User: I'm looking at a surface that is greasy in the middle and charged around the edge. A binder has to bury oily side chains there without stranding the charges nearby. The target is a pyridoxamine 5'-phosphate oxidase family protein from Parvibaculaceae, and the binder is an 83-residue minibinder. Here are the starting sequences.

Target sequence: MDNARAVRRILHEAGEGALGTLFPDGAPYVSLVTVATSPDGMPTFLLSRLALHTRNLHADPRASLLLRGSDAASPLEGTRVSLPGLIEPVDDPAIRQRFLARHPDATLFCDFADFGFYRLVPTSAHIISGFGRIADIEASAFLGATGG

Starting binder sequence: DKEILKEFEKLRKESIKEEKEIGKQFGPDLKKTFKEFYDDMVKKFDKEKKKIKKEVKTSSESEQREKLRKIKRAFKLLLDLIT

Predicted structure:
């Protein structure tokens, strides 16, 4: 499986990930988030303005998302991908629709005033498969609306 | 049925109590946003109670239990997402 297909597969299959954001002083903060995809393959999120990671992103949009594949029982033996980039709010019906299809429980609260949809615009993907197999690819290699 | 509504009311009370505890961690700059969240949460519970009352008349006990389970799961997710 080529690296671009591996990234797209993990994005499709993972429903949650570890999100890195920055405190105002630049210190890293890591939190769990639910994740879906946009039509062009960007990670998407439903975030509350009450959450610390959302407050961090409003001050500094730089982020990194870690996603784990389901190809091994042990986390460090399977495929995982880190996706650095910028997170921005979005108002896009296709992103909303795809997020709710992936996470139907969110339908209950997605329209609460403090919630909004966001996307990560990745610059690259850092892929690790098993021990010692490492690759870096540019975002253009895995983004794009090819049949959905 | 009376048992489903009783279980829903228990969920409502527990969720609002947990929400109030979470709210204590927010400073003055987030007080308005938390109030909006709280009001939305209360409105959503009221709306879901009305749906349950209608559906009690037309659905089986197993269908009612499944809907309550989904509501519990969704509110658990909601509270996780604001922390």

How do the two meet?

Reply: The target offers L50, L108, F109, F112 and F115 as its oily surface, with R49, R55, D105 and D114 supplying charge around it. The binder answers with its second and third helices. On helix 2, F34 and F37 lie against the target's L50, while E36 forms a salt bridge with R49. On helix 3, L78 and L81 reach the target's phenylalanines, and R73 pairs with D105. None of this has been tested at the bench: the structures and the effects of every mutation are computed, not measured.

User: Take L to K at position 77 of the binder. L77 is on helix 3 and rests on the target's F109. Does a charge belong there?

Reply: The mutant performs on a par with the parent sequence in silico, so L77 stays. K77 keeps its contact with the target's F109 and adds a salt bridge to D105. A plausible reading is that the new charge pairing offsets the loss of a purely oily side chain, leaving little net change.

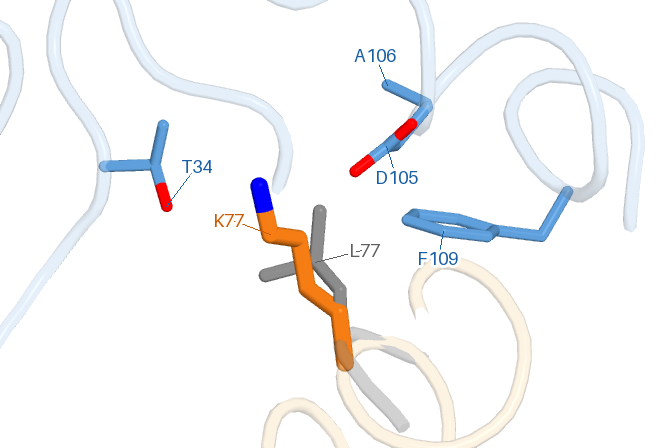
L to K at position 77 of the binder, with the old side chain in gray, the new one in orange and the target's T34, D105, A106 and F109 in blue. These views use one predicted model apiece and draw its polar contacts as dashes; the discussion ignores those that don't recur across predictions.

User: What about I to F at position 71? That isoleucine, also on helix 3, only grazes the target's L108.

Reply: Predicted binding is essentially unchanged, and the parent sequence keeps I71. F71 does settle against L108, and the binder's M41 picks up F112, but E48 and F75 both lose their contacts with L108. The larger aromatic ring probably takes over a surface that its neighbors were already covering, so contact is redistributed more than gained.

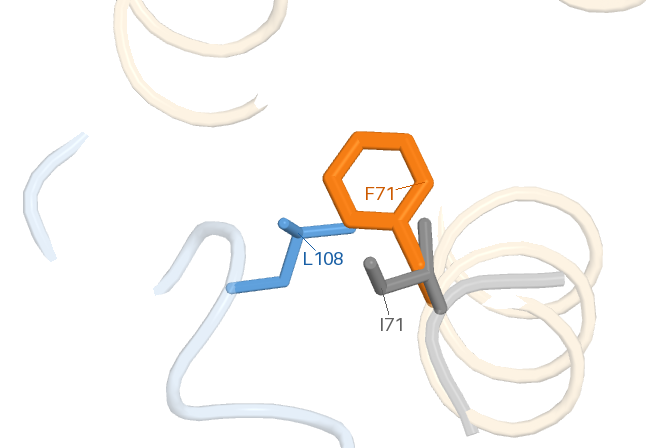
I to F at position 71 of the binder, beside the target's L108.

User: Now K to H at position 44. On helix 2, K44 hydrogen-bonds to the backbone of the target's L108 and also lies against L108 and F112. Can histidine do that job?

Reply: Only in part, yet the mutant comes out level with the parent sequence, which is kept. H44 still touches L108 but loses the hydrogen bond and its own contact with F112. Elsewhere, R73 loses its salt bridge with the target's D105 and E48 leaves L108, while T33 gains D114 and M41 gains F112. The new contacts may compensate for the lost ones, though the model doesn't show which of them matter.

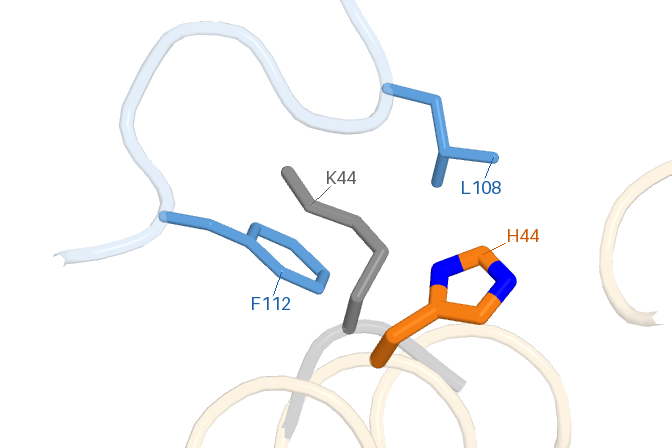
K to H at position 44 of the binder, with the target's L108 and F112.

User: E to R at position 48 reverses a charge. E48 is on helix 2 and touches the target's L108. What happens?

Reply: This mutant underperforms the parent sequence by a wide margin in silico, and E48 is retained. R48 finds no lasting contact with the target. R73 loses its salt bridge with D105, and A74 also leaves D105, while M41 gains F112. The broken salt bridge can't be the whole explanation, because the K44 to H mutant loses it too without a predicted penalty. The charge reversal itself may be unfavorable here, but the contacts don't settle why the drop is so large.

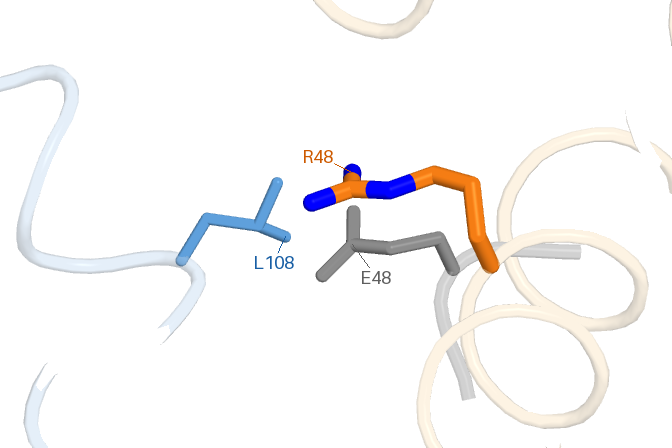
E to R at position 48 of the binder, near the target's L108.

User: Position 26 is in the loop before helix 2, where F26 sits on the target's L50. Suppose it goes from F to Y?

Reply: The prediction barely moves, so F26 remains in the parent sequence. Y26 keeps the same contact with L50. Tyrosine preserves the aromatic ring and adds a hydroxyl, which seems to be tolerated here without earning a new interaction.

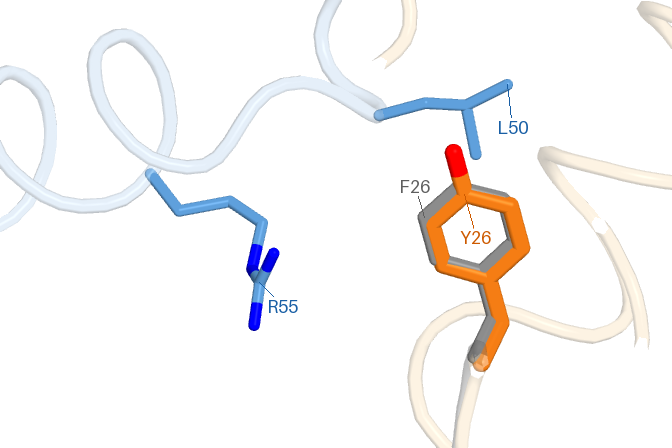
F to Y at position 26 of the binder, with the target's L50 and R55.

User: And F to M at position 75? F75 is on helix 3, against the target's L108.

Reply: The mutant matches the parent sequence in silico, and F75 is kept. M75 still covers L108. Both side chains are large and mostly nonpolar, so this contact probably doesn't depend on having an aromatic ring.

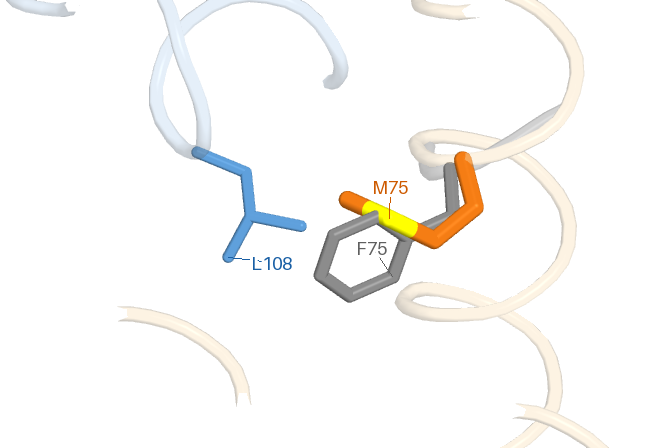
F to M at position 75 of the binder, facing the target's L108.

User: Back to position 26, this time F to L. The ring disappears altogether. Does the contact with L50 survive?

Reply: Barely: L26 only brushes the target's L50. Even so, there is no meaningful change in predicted binding, and the parent sequence still carries F26. Leucine is oily but smaller than phenylalanine, which may account for the thinner contact. Since neither Y nor L shifts the prediction, this position appears to contribute modestly.

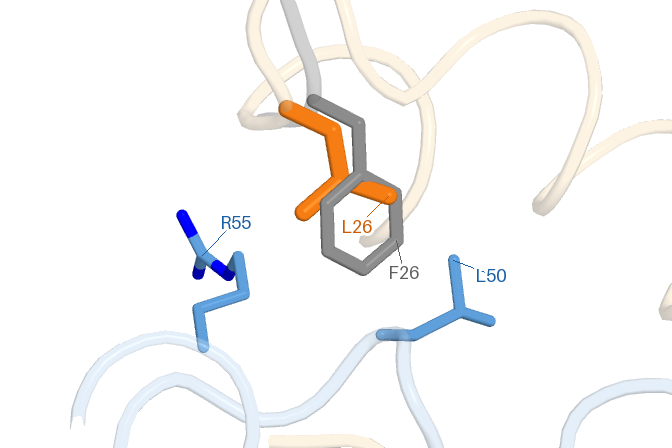
F to L at position 26 of the binder, with the target's L50 and R55.

User: Let's move to L to M at position 81. L81, near the end of helix 3, lies against the target's F109 and F115.

Reply: The mutant outperforms the parent sequence in silico, so M81 is carried forward. It retains F109 and F115 and adds the target's L46. Methionine is a long, flexible, nonpolar side chain, so the likely benefit is that it covers more of this oily surface without giving anything up.

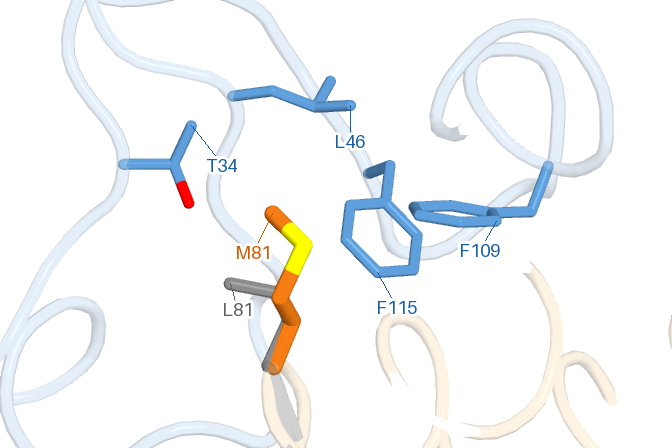
L to M at position 81 of the binder, among the target's T34, L46, F109 and F115.

User: With M81 in the parent sequence, try A to S at position 74. A74 is a small helix 3 residue touching the target's D105 and L108.

Reply: Predicted binding holds steady, and A74 stays. S74 forms a hydrogen bond to the backbone of D105 and still touches L108, while L77 gains contacts with D105 and A106. Adding a hydroxyl beside a polar group makes chemical sense, but the gain may be canceled by the cost of taking that hydroxyl out of water.

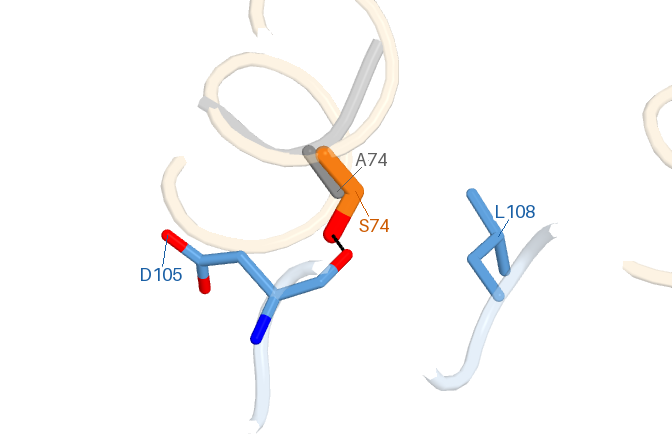
A to S at position 74 of the binder, with the target's D105 and L108.

User: On helix 2, F34 sits on the target's L50. What does F to Y at position 34 do?

Reply: It is predicted to boost binding, and Y34 joins M81 in the parent sequence. The listed contact is unchanged: Y34 rests on L50 just as F34 did. The contacts therefore don't explain the improvement. Tyrosine keeps the aromatic ring and adds some polarity, which evidently suits the model here, but no specific new interaction accounts for it.

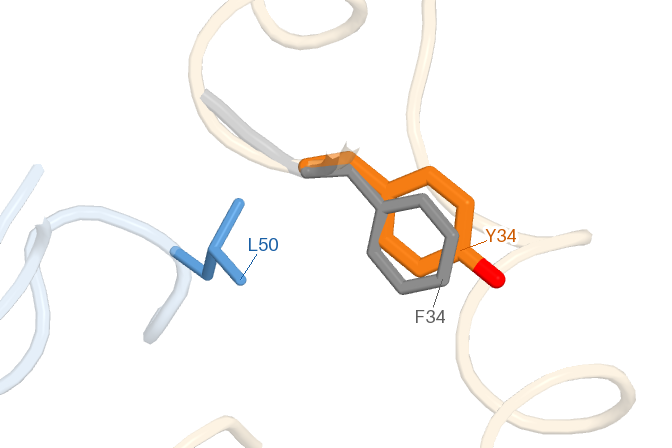
F to Y at position 34 of the binder, against the target's L50.

User: K70 on helix 3 hardly reaches the target's D105. Would K to F at position 70 make better use of the spot?

Reply: The mutant is predicted to diminish binding severely, so K70 is retained. F70 itself gains contact with D105 and L108, and I22 and L30 move onto L50. But L30 leaves R55, and T33 loses its hydrogen bond and packing with R49. One likely problem is that an oily ring replaces a positive charge beside the acidic D105. More contact at the mutated position doesn't guarantee a better interface.

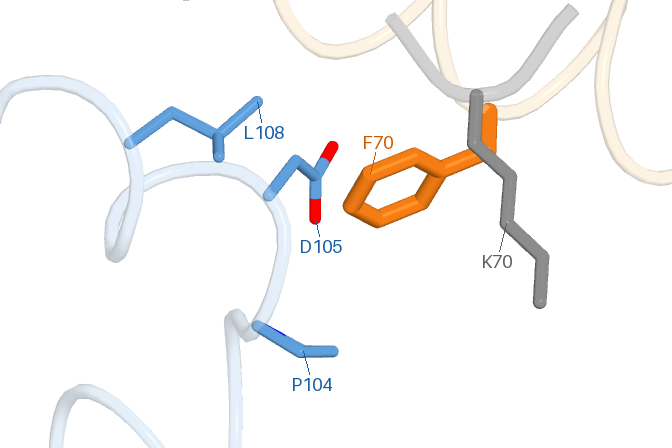
K to F at position 70 of the binder, with the target's P104, D105 and L108.

User: What about a site away from the interface: E to Q at position 3, on helix 1? E3 has no lasting contact with the target.

Reply: The mutant is predicted to bind about as well as the parent sequence, which keeps E3. Q3 doesn't make a lasting contact either. Removing one negative charge this far from the target probably has little to act on.

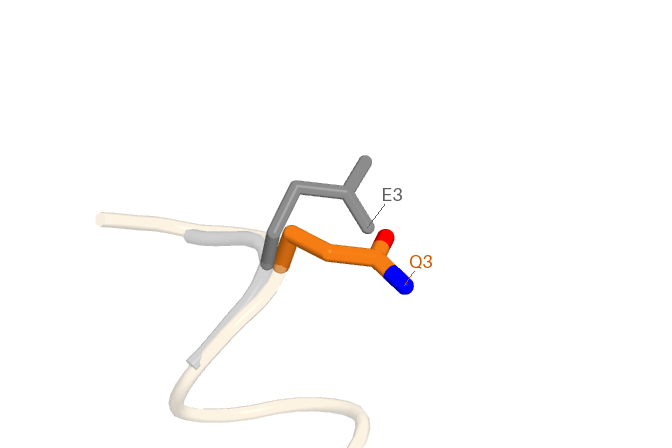
E to Q at position 3 of the binder, with no target residue close enough to be drawn.

User: L30, on helix 2, lies against the target's R55. How does L to V at position 30 fare?

Reply: It neither helps nor hurts noticeably in silico, and L30 stays in place. V30 keeps R55 and also touches L50. Valine is smaller but still nonpolar, so the position seems to accept either side chain.

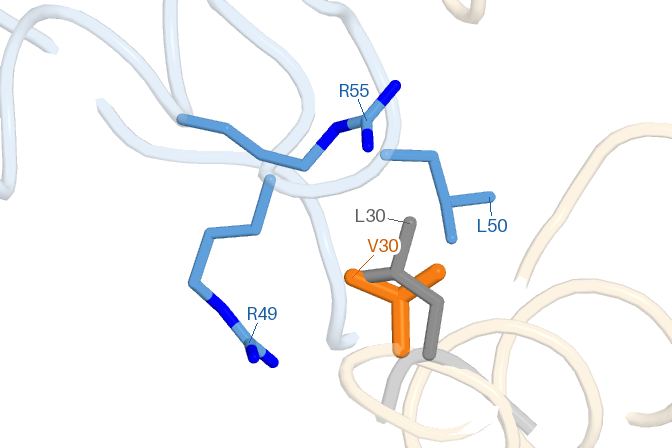
L to V at position 30 of the binder, with the target's R49, L50 and R55.

User: D40 looks awkward to me. It touches the target's F112 and hydrogen-bonds to the backbone of A113, but it also sits near D114, another negative charge. Would D to W at position 40 relieve that?

Reply: It removes the like charge, yet the mutant falls far below the parent sequence in silico, and D40 is kept. W40 covers F109 and F112 but loses the hydrogen bond to A113. T33 also loses its contacts with R49, and E36 loses its salt bridge to the same residue. L77 gains D105 and A106, and M81 gains T34. The likeliest reading is that added aromatic contact doesn't repay the lost polar interactions, though their separate shares can't be told apart.

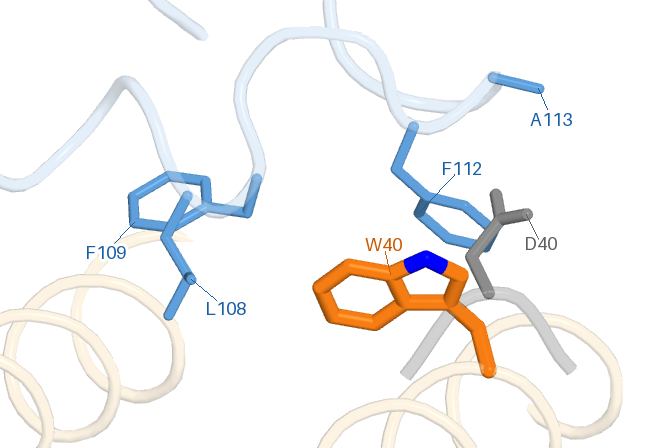
D to W at position 40 of the binder, with the target's L108, F109, F112 and A113.

User: Does F to M at position 75 behave differently now that the parent sequence has Y34 and M81?

Reply: The outcome is again a near tie, and F75 remains. This time M75 has no lasting contact with the target, whereas in the earlier background it still covered L108. Since predicted binding holds up either way, the contact between F75 and L108 is probably not a major contributor.

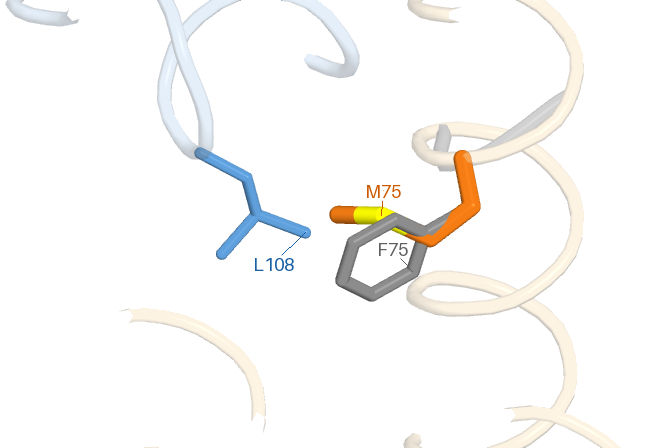
F to M at position 75 of the binder, in the updated parent sequence, near the target's L108.

User: And A to S at position 74 in this same background? A74 still touches D105 and L108.

Reply: Once more, predicted binding is practically the same, and A74 is kept. S74 again hydrogen-bonds to the backbone of D105 and touches L108, and L77 gains D105. The recurring hydrogen bond shows that serine fits, but it seems to bring no net advantage over alanine.

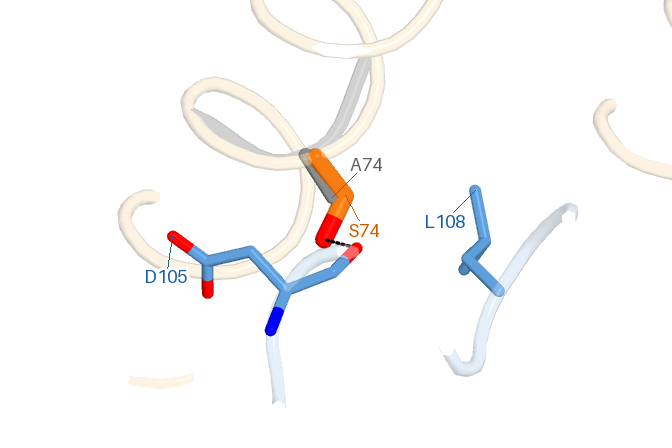
A to S at position 74 of the binder, in the updated parent sequence, with the target's D105 and L108.

User: T83 ends the chain and only grazes the target's Y29, A51 and L52. What does T to Q at position 83 change?

Reply: Little overall: the mutant ranks alongside the parent sequence, and T83 stays. A hydrogen bond appears between the backbones of Q83 and the target's L52, and I82 gains S48. Because that bond doesn't involve the glutamine side chain, it says little in favor of glutamine itself. Contacts at the chain end may simply count for less.

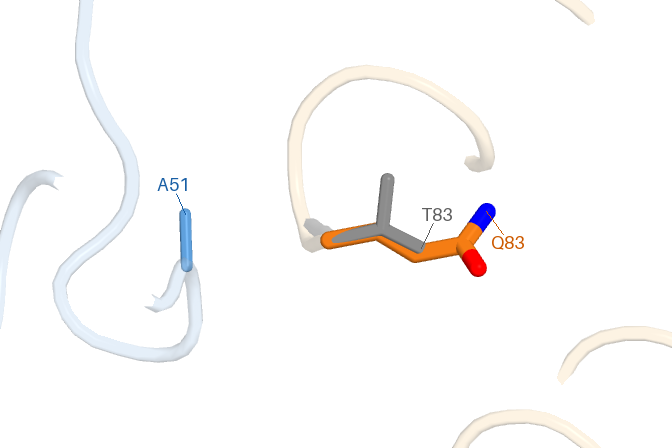
T to Q at position 83 of the binder, near the target's A51.

User: Where does that leave the design?

Reply: The best design is the parent sequence carrying Y34 and M81, and it outperforms the starting design in silico.

Final binder sequence: DKEILKEFEKLRKESIKEEKEIGKQFGPDLKKTYKEFYDDMVKKFDKEKKKIKKEVKTSSESEQREKLRKIKRAFKLLLDMIT

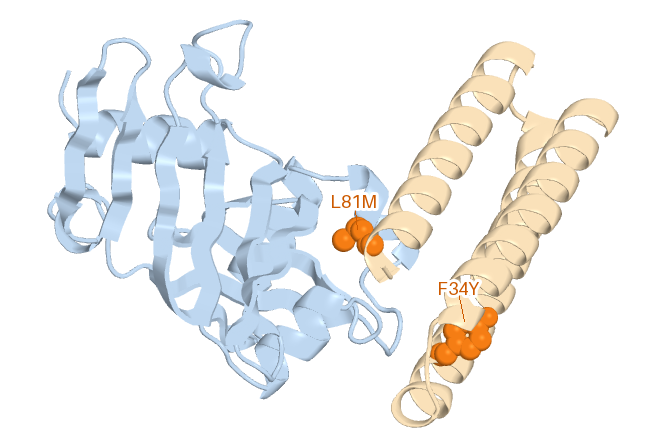
The whole final complex, with the target in pale blue, the binder in pale orange and the side chains that differ from the start shown as orange spheres.

User: What does this target want from a binder, then?

Reply: The predictions favor an oily helix 3 face against the target's F109 and F115. M81 is the clearest example, and L78 and I82 contribute there too, although neither is varied here. On helix 2, an aromatic side chain at position 34 suits L50, with tyrosine preferred over phenylalanine.

Around that core, the predictions favor keeping the polar contacts: D40 with the backbone of A113, and T33 and E36 with R49. Both mutants that lose T33's hydrogen bond fare much worse, but other things change in each, so its own value remains uncertain. R73's salt bridge with D105 looks useful, yet one mutant loses it without a penalty.

Positions 26, 30, 44, 71, 74, 75 and 77 tolerate the substitutions tried, so they offer room for other design goals. The changes to avoid are arginine at 48, phenylalanine at 70 and tryptophan at 40. The broader lesson is to judge a mutation by what the whole interface keeps, not just by what the new side chain touches.